Mutating a nanobody against a plasmid maintenance killer protein

Target, a plasmid maintenance system killer protein from Bacteroidota (possibly one domain of it): MIYSITHKGLKKYWTKDDSSKLPSEMIDRIREILDIIDSVEEVPQDFEPFKGLRLHPLKGKLKGFWSVDVTGNYRIIFRFESKNAYDLDLLDTH

Starting nanobody: QVQLVESGGGLVQAGGSLRLSCAASGRTRSIVAMGWFRQAPGKEREIVGAIDWKSGSTYYADSVRGRVTISRDYAQNTVYLQMNSLKPEDTAVYYCAALLVATNPNNVREEDYDYWGQGTQVTVSS

The two are predicted to dock like this:
């Protein structure tokens, strides 16, 4: 389940159904990804059906985060422990 | 997307006990914490306590610690506030609140809470 969200636009969307702070072209994809992250109990195992997300662990400054693809340039990152997802963030990888 | 209904408020004599309930409905699977807040006449709203929904870990404000207990019925989506040794200064409207995203230790900041009940009046007579 989603426990914490760092990104204010994602938080507003998740908690209030208010997508006004997110890129409008990504809303449906973001919602799909959030629903998947909320439903999973084990990472990486429960992402196996979703190969298009390209789930992978991050390194360096973001060690401890997983990354999934929103679009070619945007990622959702999160930490995962004990069936809960933490510190969800939306990053632009330009 | 979450509805909260408080019940159990009323008039009680000083030294008495009262149990408040808050039933949650709607998008209850996304709740990470529940909080109890109160607002006395002429005062700002303050936290009474909070409970982490999954772990059951509780936080209590210093003004009520040792006199209140927060518990949950996870299956019924209900949180309880048991209040004992009530004092006239405990007179307030008591609010239940739900937090869908954790943002701080012990979930004590009212501005972080996403959904609120309408409140229930507790009056403690001397």
């Amino acid at each position: 389940m989603i426990y914490s969200i760092t990104h204010k636009g994602l938080k507003k969307y998740w908690t209030k159904d208010d997508s006004s702070k997110l890129p409008s072209e990504m809303i449906d994809r973001i919602r799909e990804i959030l629903d998947i992250i909320d439903s999973v109990e084990e990472v990486p195992q429960d992402f196996e059906p979703f190969k298009g997300l390209r789930l992978h662990p991050l390194k360096g400054k973001l060690k401890g985060f997983w990354s999934v693809d929103v679009t070619g340039n945007y990622r959702i990152i999160f930490r995962f422990e004990s069936k809960n997802a933490y510190d969800l963030d939306l990053l632009d990888t330009h | 997307q979450v509805q909260l209904v408080e019940s159990g408020g009323g008039l009680v004599q000083a030294g008495g006990s009262l149990r408040l309930s808050c039933a949650a409905s709607g998008r209850t699977r996304s709740i990470v914490a529940m909080g109890w807040f109160r607002q006395a006449p002429g005062k700002e709203r303050e936290i009474v306590g909070a409970i982490d929904w999954k772990s059951g870990s509780t936080y209590y404000a210093d003004s009520v610690r040792g006199r209140v207990t927060i518990s949950r019925d996870y299956a019924q989506n209900t949180v309880y506030l048991q209040m004992n040794s009530l004092k006239p200064e405990d007179t307030a409207v008591y609010y239940c609140a739900a937090l869908l995203v954790a943002t701080n230790p012990n979930n004590v900041r009212e501005e972080d809470y996403d959904y609120w009940g309408q409140g229930t009046q507790v009056t403690v007579s001397s």

The site combined the target's N-terminal stretch, M1 to I5, with a helix bearing K11, W14, T15 and K16. The binder's V32, D52, K54 and A102 met the N-terminal stretch, R27, L100, D114 and Y115 met the helix, and V101 bridged the two. Numbering is sequential along each chain, with no antibody scheme applied. All structures and outcomes here were computed, not measured.

Trial 1 made A102D in CDR3, where alanine lay against the target's Y3 and shared a backbone hydrogen bond with it. The modelled interface deteriorated, and no reliable pose emerged. This arrangement may have left little room for a charged group.

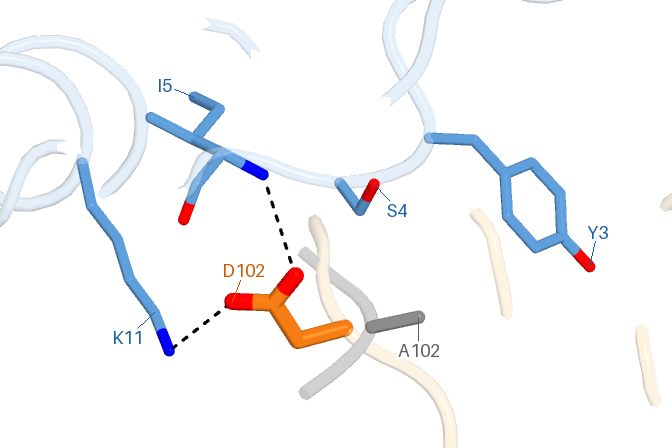
A102D near target Y3, S4, I5 and K11, with the old side chain gray, the new one orange and target residues blue. Here and below, any dashes link polar atoms that lie close in one sampled model; the discussion ignores those that don't recur across predictions.

Trial 2 combined R29F+T103V, in CDR1 and CDR3, at residues that only brushed the target's M1 and K11, respectively. Again the modelled interface deteriorated, leaving the pose uncertain. Both mutations removed polar groups, but their effects could not be separated.

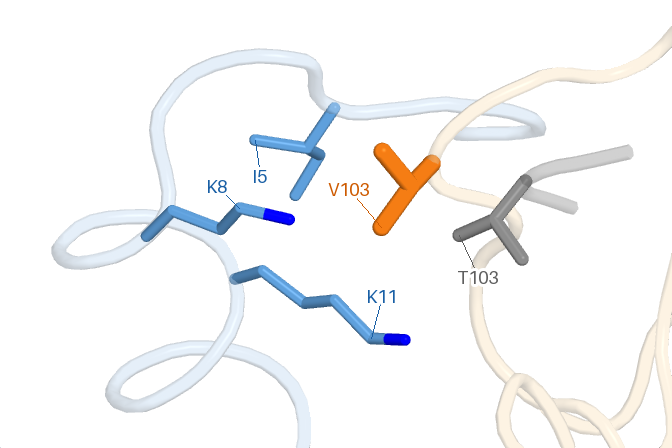
T103V near target I5, K8 and K11.

Trial 3 was I31V+Y115I. In CDR1, I31 grazed the target's M1, while Y115 in CDR3 hydrogen-bonded to the backbone of its T15. The modelled interface deteriorated sharply, with no dependable placement. Isoleucine lacks tyrosine's hydroxyl, a plausible cost, though I31V may have contributed.

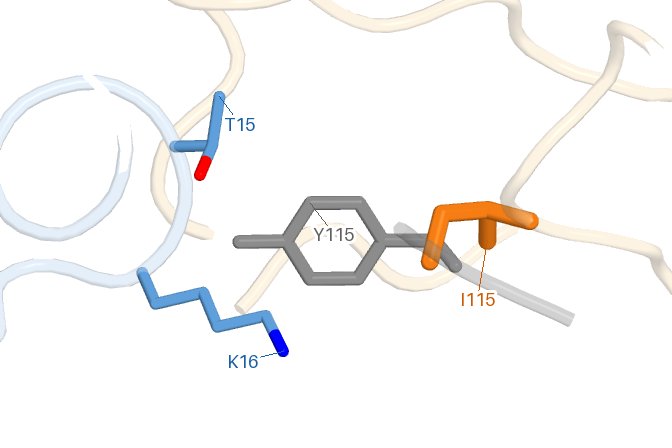
Y115I beside target T15 and K16.

In trial 4, S30G removed a CDR1 side chain that lightly touched the target's M1 and W14. The modelled interface deteriorated and the pose became doubtful, which such faint contacts did not explain.

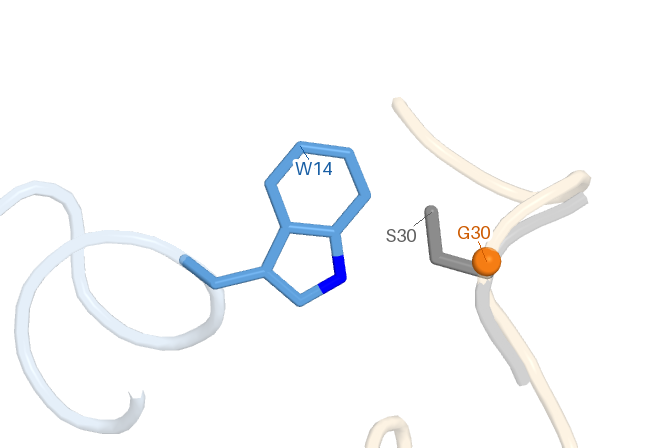
S30G beside target W14.

Trial 5 put a larger side chain in place of the same serine, with S30L. This time the modelled interface deteriorated greatly, without a trustworthy pose. Perhaps the loop, as it then sat, could not accommodate leucine.

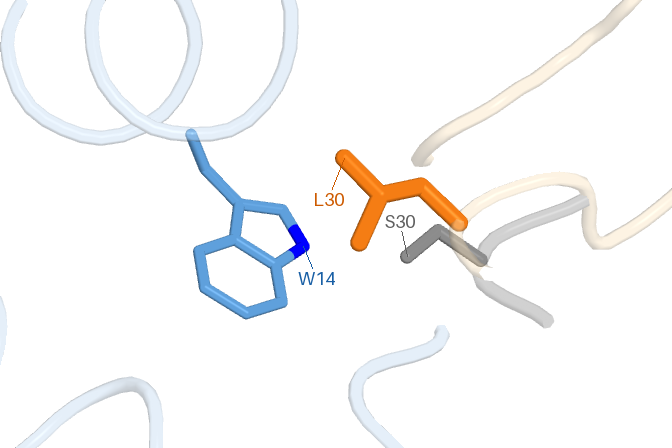
S30L beside target W14.

Trial 6, A102G, returned to the alanine against the target's Y3. A large deterioration of the modelled interface followed, and the binder's position was unresolved. Glycine can still make backbone hydrogen bonds, so the lost methyl group or added flexibility may have been responsible.

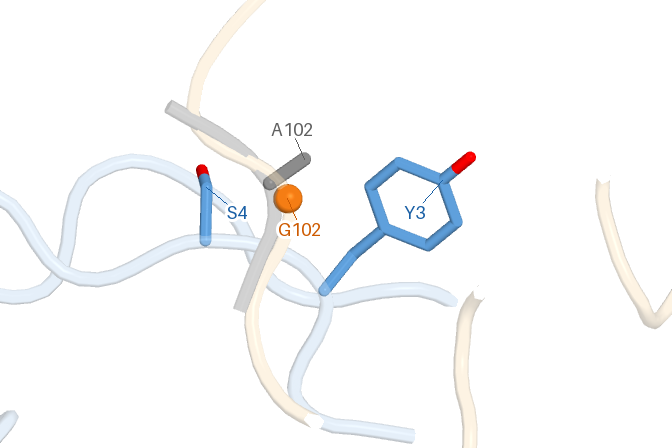
A102G near target Y3 and S4.

Trial 7 made L100R in CDR3, where leucine rested against the target's T15. The modelled interface deteriorated severely and yielded no convincing pose. A positive charge may have been unwelcome near a helix already carrying lysines.

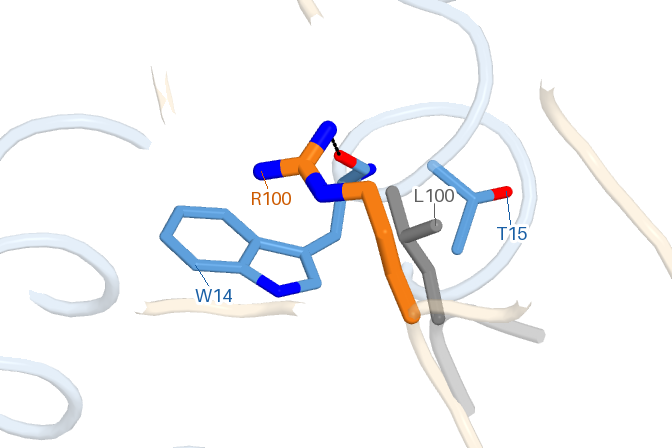
L100R near target W14 and T15.

Trial 8 paired S30A+V32Q in CDR1. The serine skimmed the target's M1 and W14, and the valine nestled against its M1 and Y3. The modelled interface deteriorated markedly, with no settled pose. Polar glutamine may have suited that greasy patch poorly, but it was not tested alone.

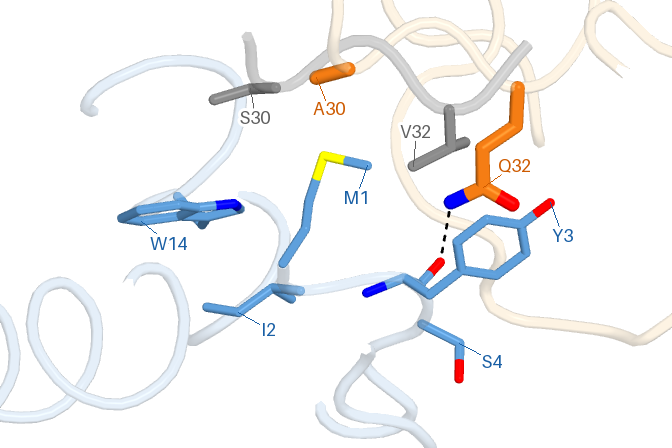
S30A+V32Q near target M1, Y3 and W14.

Trial 9 applied D52E+N107I, still to the starting design. In CDR2, D52 hydrogen-bonded to the target's Y3, while N107 in CDR3 had no consistent contact. The modelled interface improved, and this became the running best.

The pose shifted. E52 kept the hydrogen bond and also lay against Y3, which I107 just grazed. The binder's R27 gained a salt bridge to the target's D17 and a hydrogen bond to the T15 backbone, and its R29 bonded to the W14 backbone. In exchange, the binder's L100 left T15, V101 left K11, and A102 lost its backbone bond to Y3. Glutamate's extra reach may have allowed the move, but neither mutation could be credited separately.

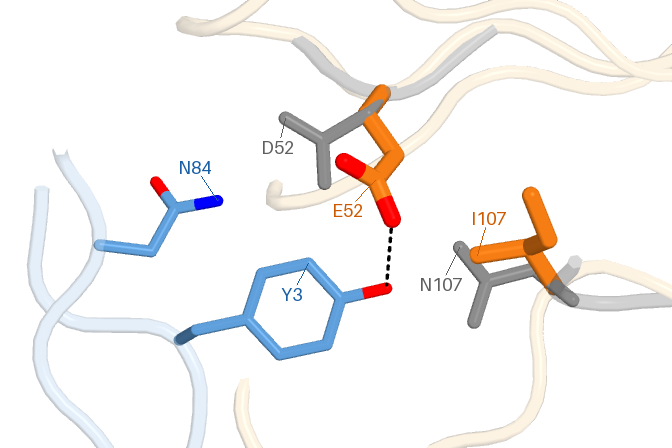
D52E+N107I near target Y3 and N84, with the old binder laid onto the new pose.

Trial 10 added R29Y+V32L. The binder's R29 now lay against the target's W14, bonded to its backbone and formed a salt bridge with D17, though close to the target's like-charged R31. V32 still touched M1 and Y3. The modelled interface deteriorated heavily, and no pose could be trusted. Losing arginine's polar contacts was a plausible cause, as was crowding by leucine.

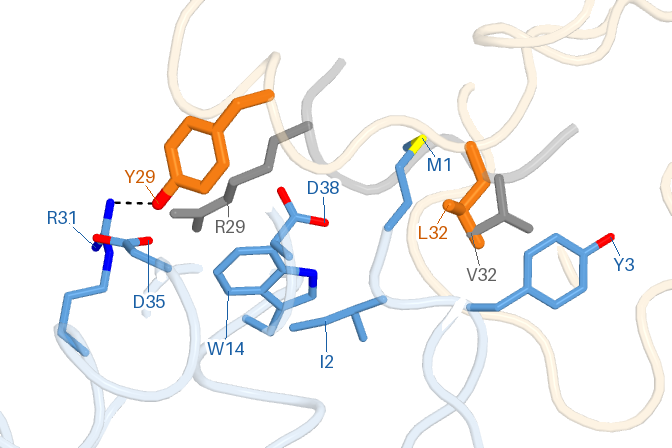
R29Y+V32L near target M1, Y3, W14 and R31.

Trial 11 revisited A102D, with the alanine's backbone now hydrogen-bonded to that of the target's I5. The modelled interface improved, and the mutation joined the running best. D102 kept that bond and added a salt bridge to the target's K11, while the binder's K54 gained one to E41. The binder lost R27's bond to T15, S30's packing there and E52's bond to Y3. The shifted pose had probably given the aspartate a usable charge partner, which would explain the contrast with trial 1.

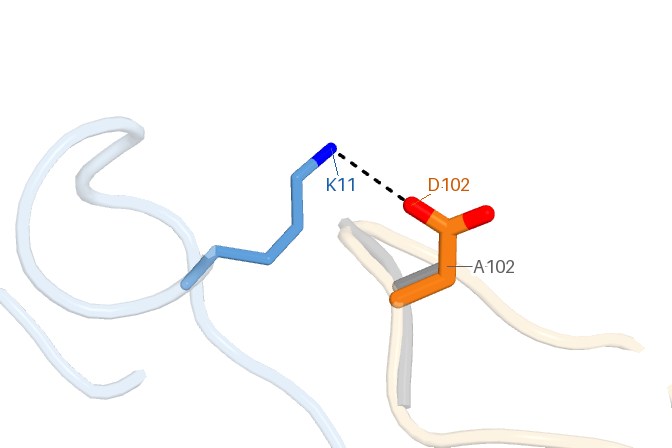
A102D beside target K11.

Trial 12 tested S30D+V101I. The serine made glancing contact with the target's W14 and T15, whereas V101 in CDR3 sat among its I2, Y3, I5, W14 and T15. The modelled interface deteriorated steeply, leaving no credible pose. An extra carbon may have overfilled the pocket, or the new charge may have been to blame.

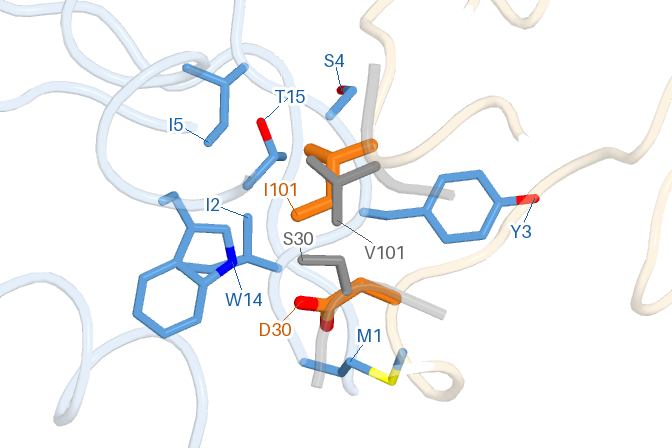
S30D+V101I near target I2, Y3, I5, W14 and T15.

Trial 13, V32I, enlarged the valine lying against the target's Y3. The modelled interface was essentially unchanged, so the running best stood. I32 touched both M1 and Y3, and the binder's T103 gained a hydrogen bond to the target's I5 backbone. The position apparently tolerated a larger beta-branched residue without profiting from it.

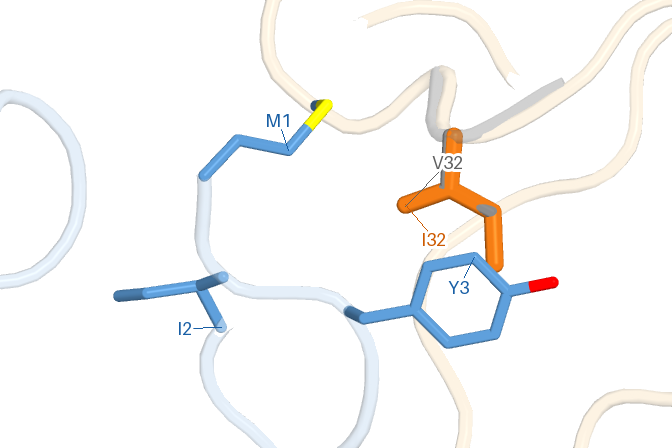
V32I near target M1, I2 and Y3.

In trial 14, V101R replaced the valine enclosed by the target's I2, Y3, I5, W14 and T15. The modelled interface deteriorated drastically and the pose was indeterminate. Arginine was probably too long and too polar for this largely hydrophobic hollow.

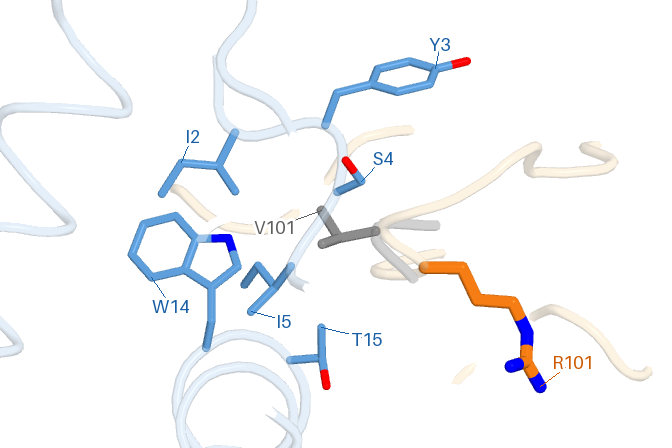
V101R among target I2, Y3, I5, W14 and T15.

Trial 15 tried V101H in the same pocket. Here too the modelled interface deteriorated greatly, with no reliable placement. Histidine is shorter and usually neutral, suggesting that bulk or shape mattered as well as charge.

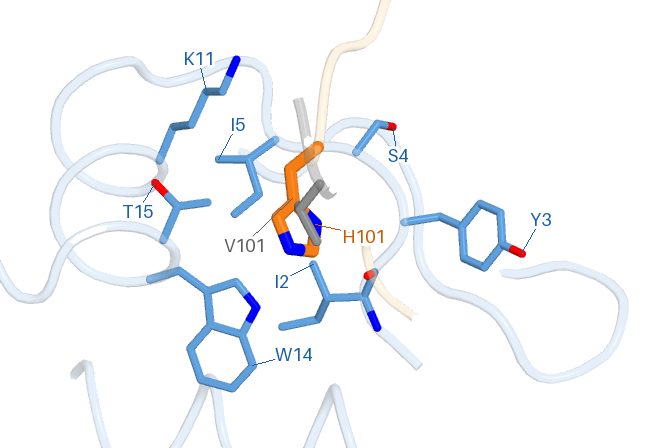
V101H among target I2, Y3, I5, W14 and T15.

Trial 16 repeated S30L, with the serine now skirting the target's W14 and T15. The modelled interface improved, giving a new running best. L30 settled against T15, and the binder's S55 gained contact with the target's S82. Unlike in trial 5, the loop presumably now held leucine where it could cover the threonine's nonpolar surface.

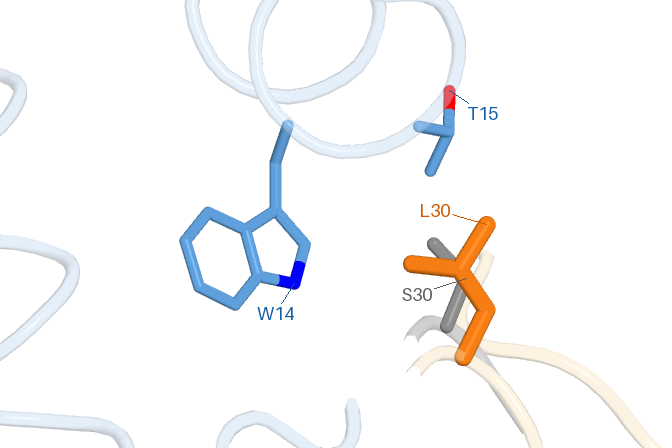
S30L near target W14 and T15.

Trial 17 combined E52W+V101F. The glutamate lay against the target's Y3 and hydrogen-bonded to its N84, and the valine contacted its I2, I5, W14 and T15. The modelled interface deteriorated sharply, without a dependable pose. Overfilling at binder position 101 would fit the earlier variants, though tryptophan also removed the carboxylate at 52.

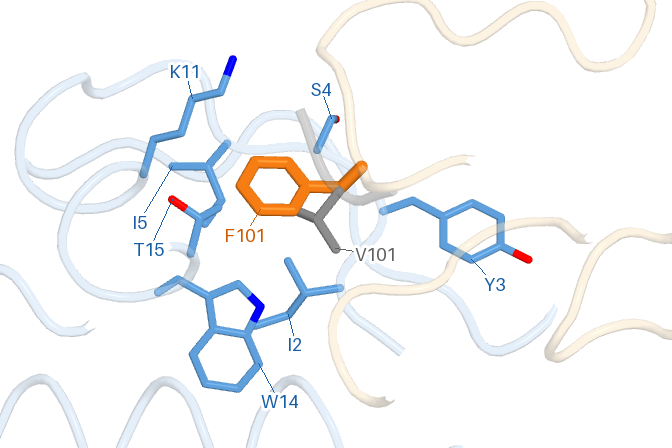
V101F among target I2, I5, W14 and T15.

Trial 18 made R27K in CDR1, where arginine formed a salt bridge with the target's D17. The modelled interface stayed about the same, and the mutation was not carried forward. K27 kept the bridge and added a hydrogen bond to the target's T15 backbone, so either positive side chain seemed to serve.

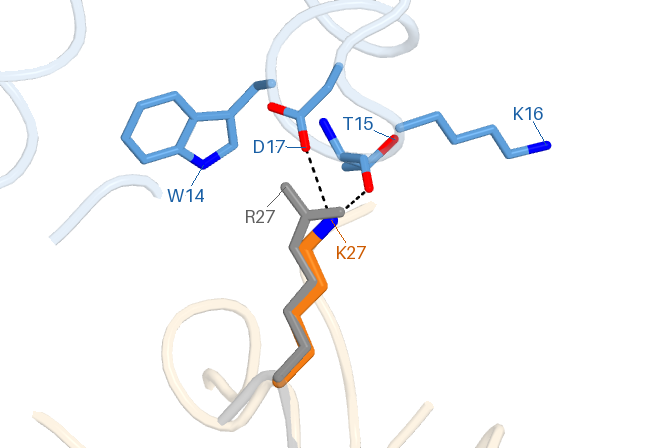
R27K near target T15, K16 and D17.

The best design overall was that of trial 16, carrying S30L+D52E+A102D+N107I. Its modelled interface was greatly improved over the start and was predicted with confidence.

Final nanobody: QVQLVESGGGLVQAGGSLRLSCAASGRTRLIVAMGWFRQAPGKEREIVGAIEWKSGSTYYADSVRGRVTISRDYAQNTVYLQMNSLKPEDTAVYYCAALLVDTNPNIVREEDYDYWGQGTQVTVSS

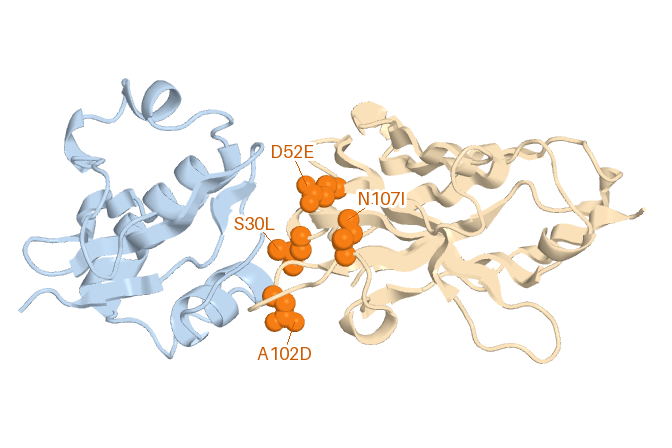
The final complex, with the target pale blue, the binder pale orange and side chains that differ from the start as orange spheres.

For this target, the predictions favored a compact hydrophobic core ringed by polar contacts. At the centre was the binder's V101, against the target's I2, I5, W14 and T15. Beside it, they favored valine or isoleucine at binder position 32 against M1 and Y3, and leucine at 30 against T15. Around these, they favored arginine or lysine at 27 for the target's D17, R29 for the W14 backbone, E52 for Y3 and N84, and K54 for E41. The binder's D102 paired with the target's I5 backbone and K11, supported by T103 at K11 and P105 against Y3 and S4.

The predictions argued against larger residues at 101, although only arginine and histidine were tested alone. In the starting pose they also disfavored glycine at 30 or 102 and arginine at 100. Finally, they favored D102 and L30 only after the pose had shifted, so a mutation rejected in one arrangement was worth retesting in another.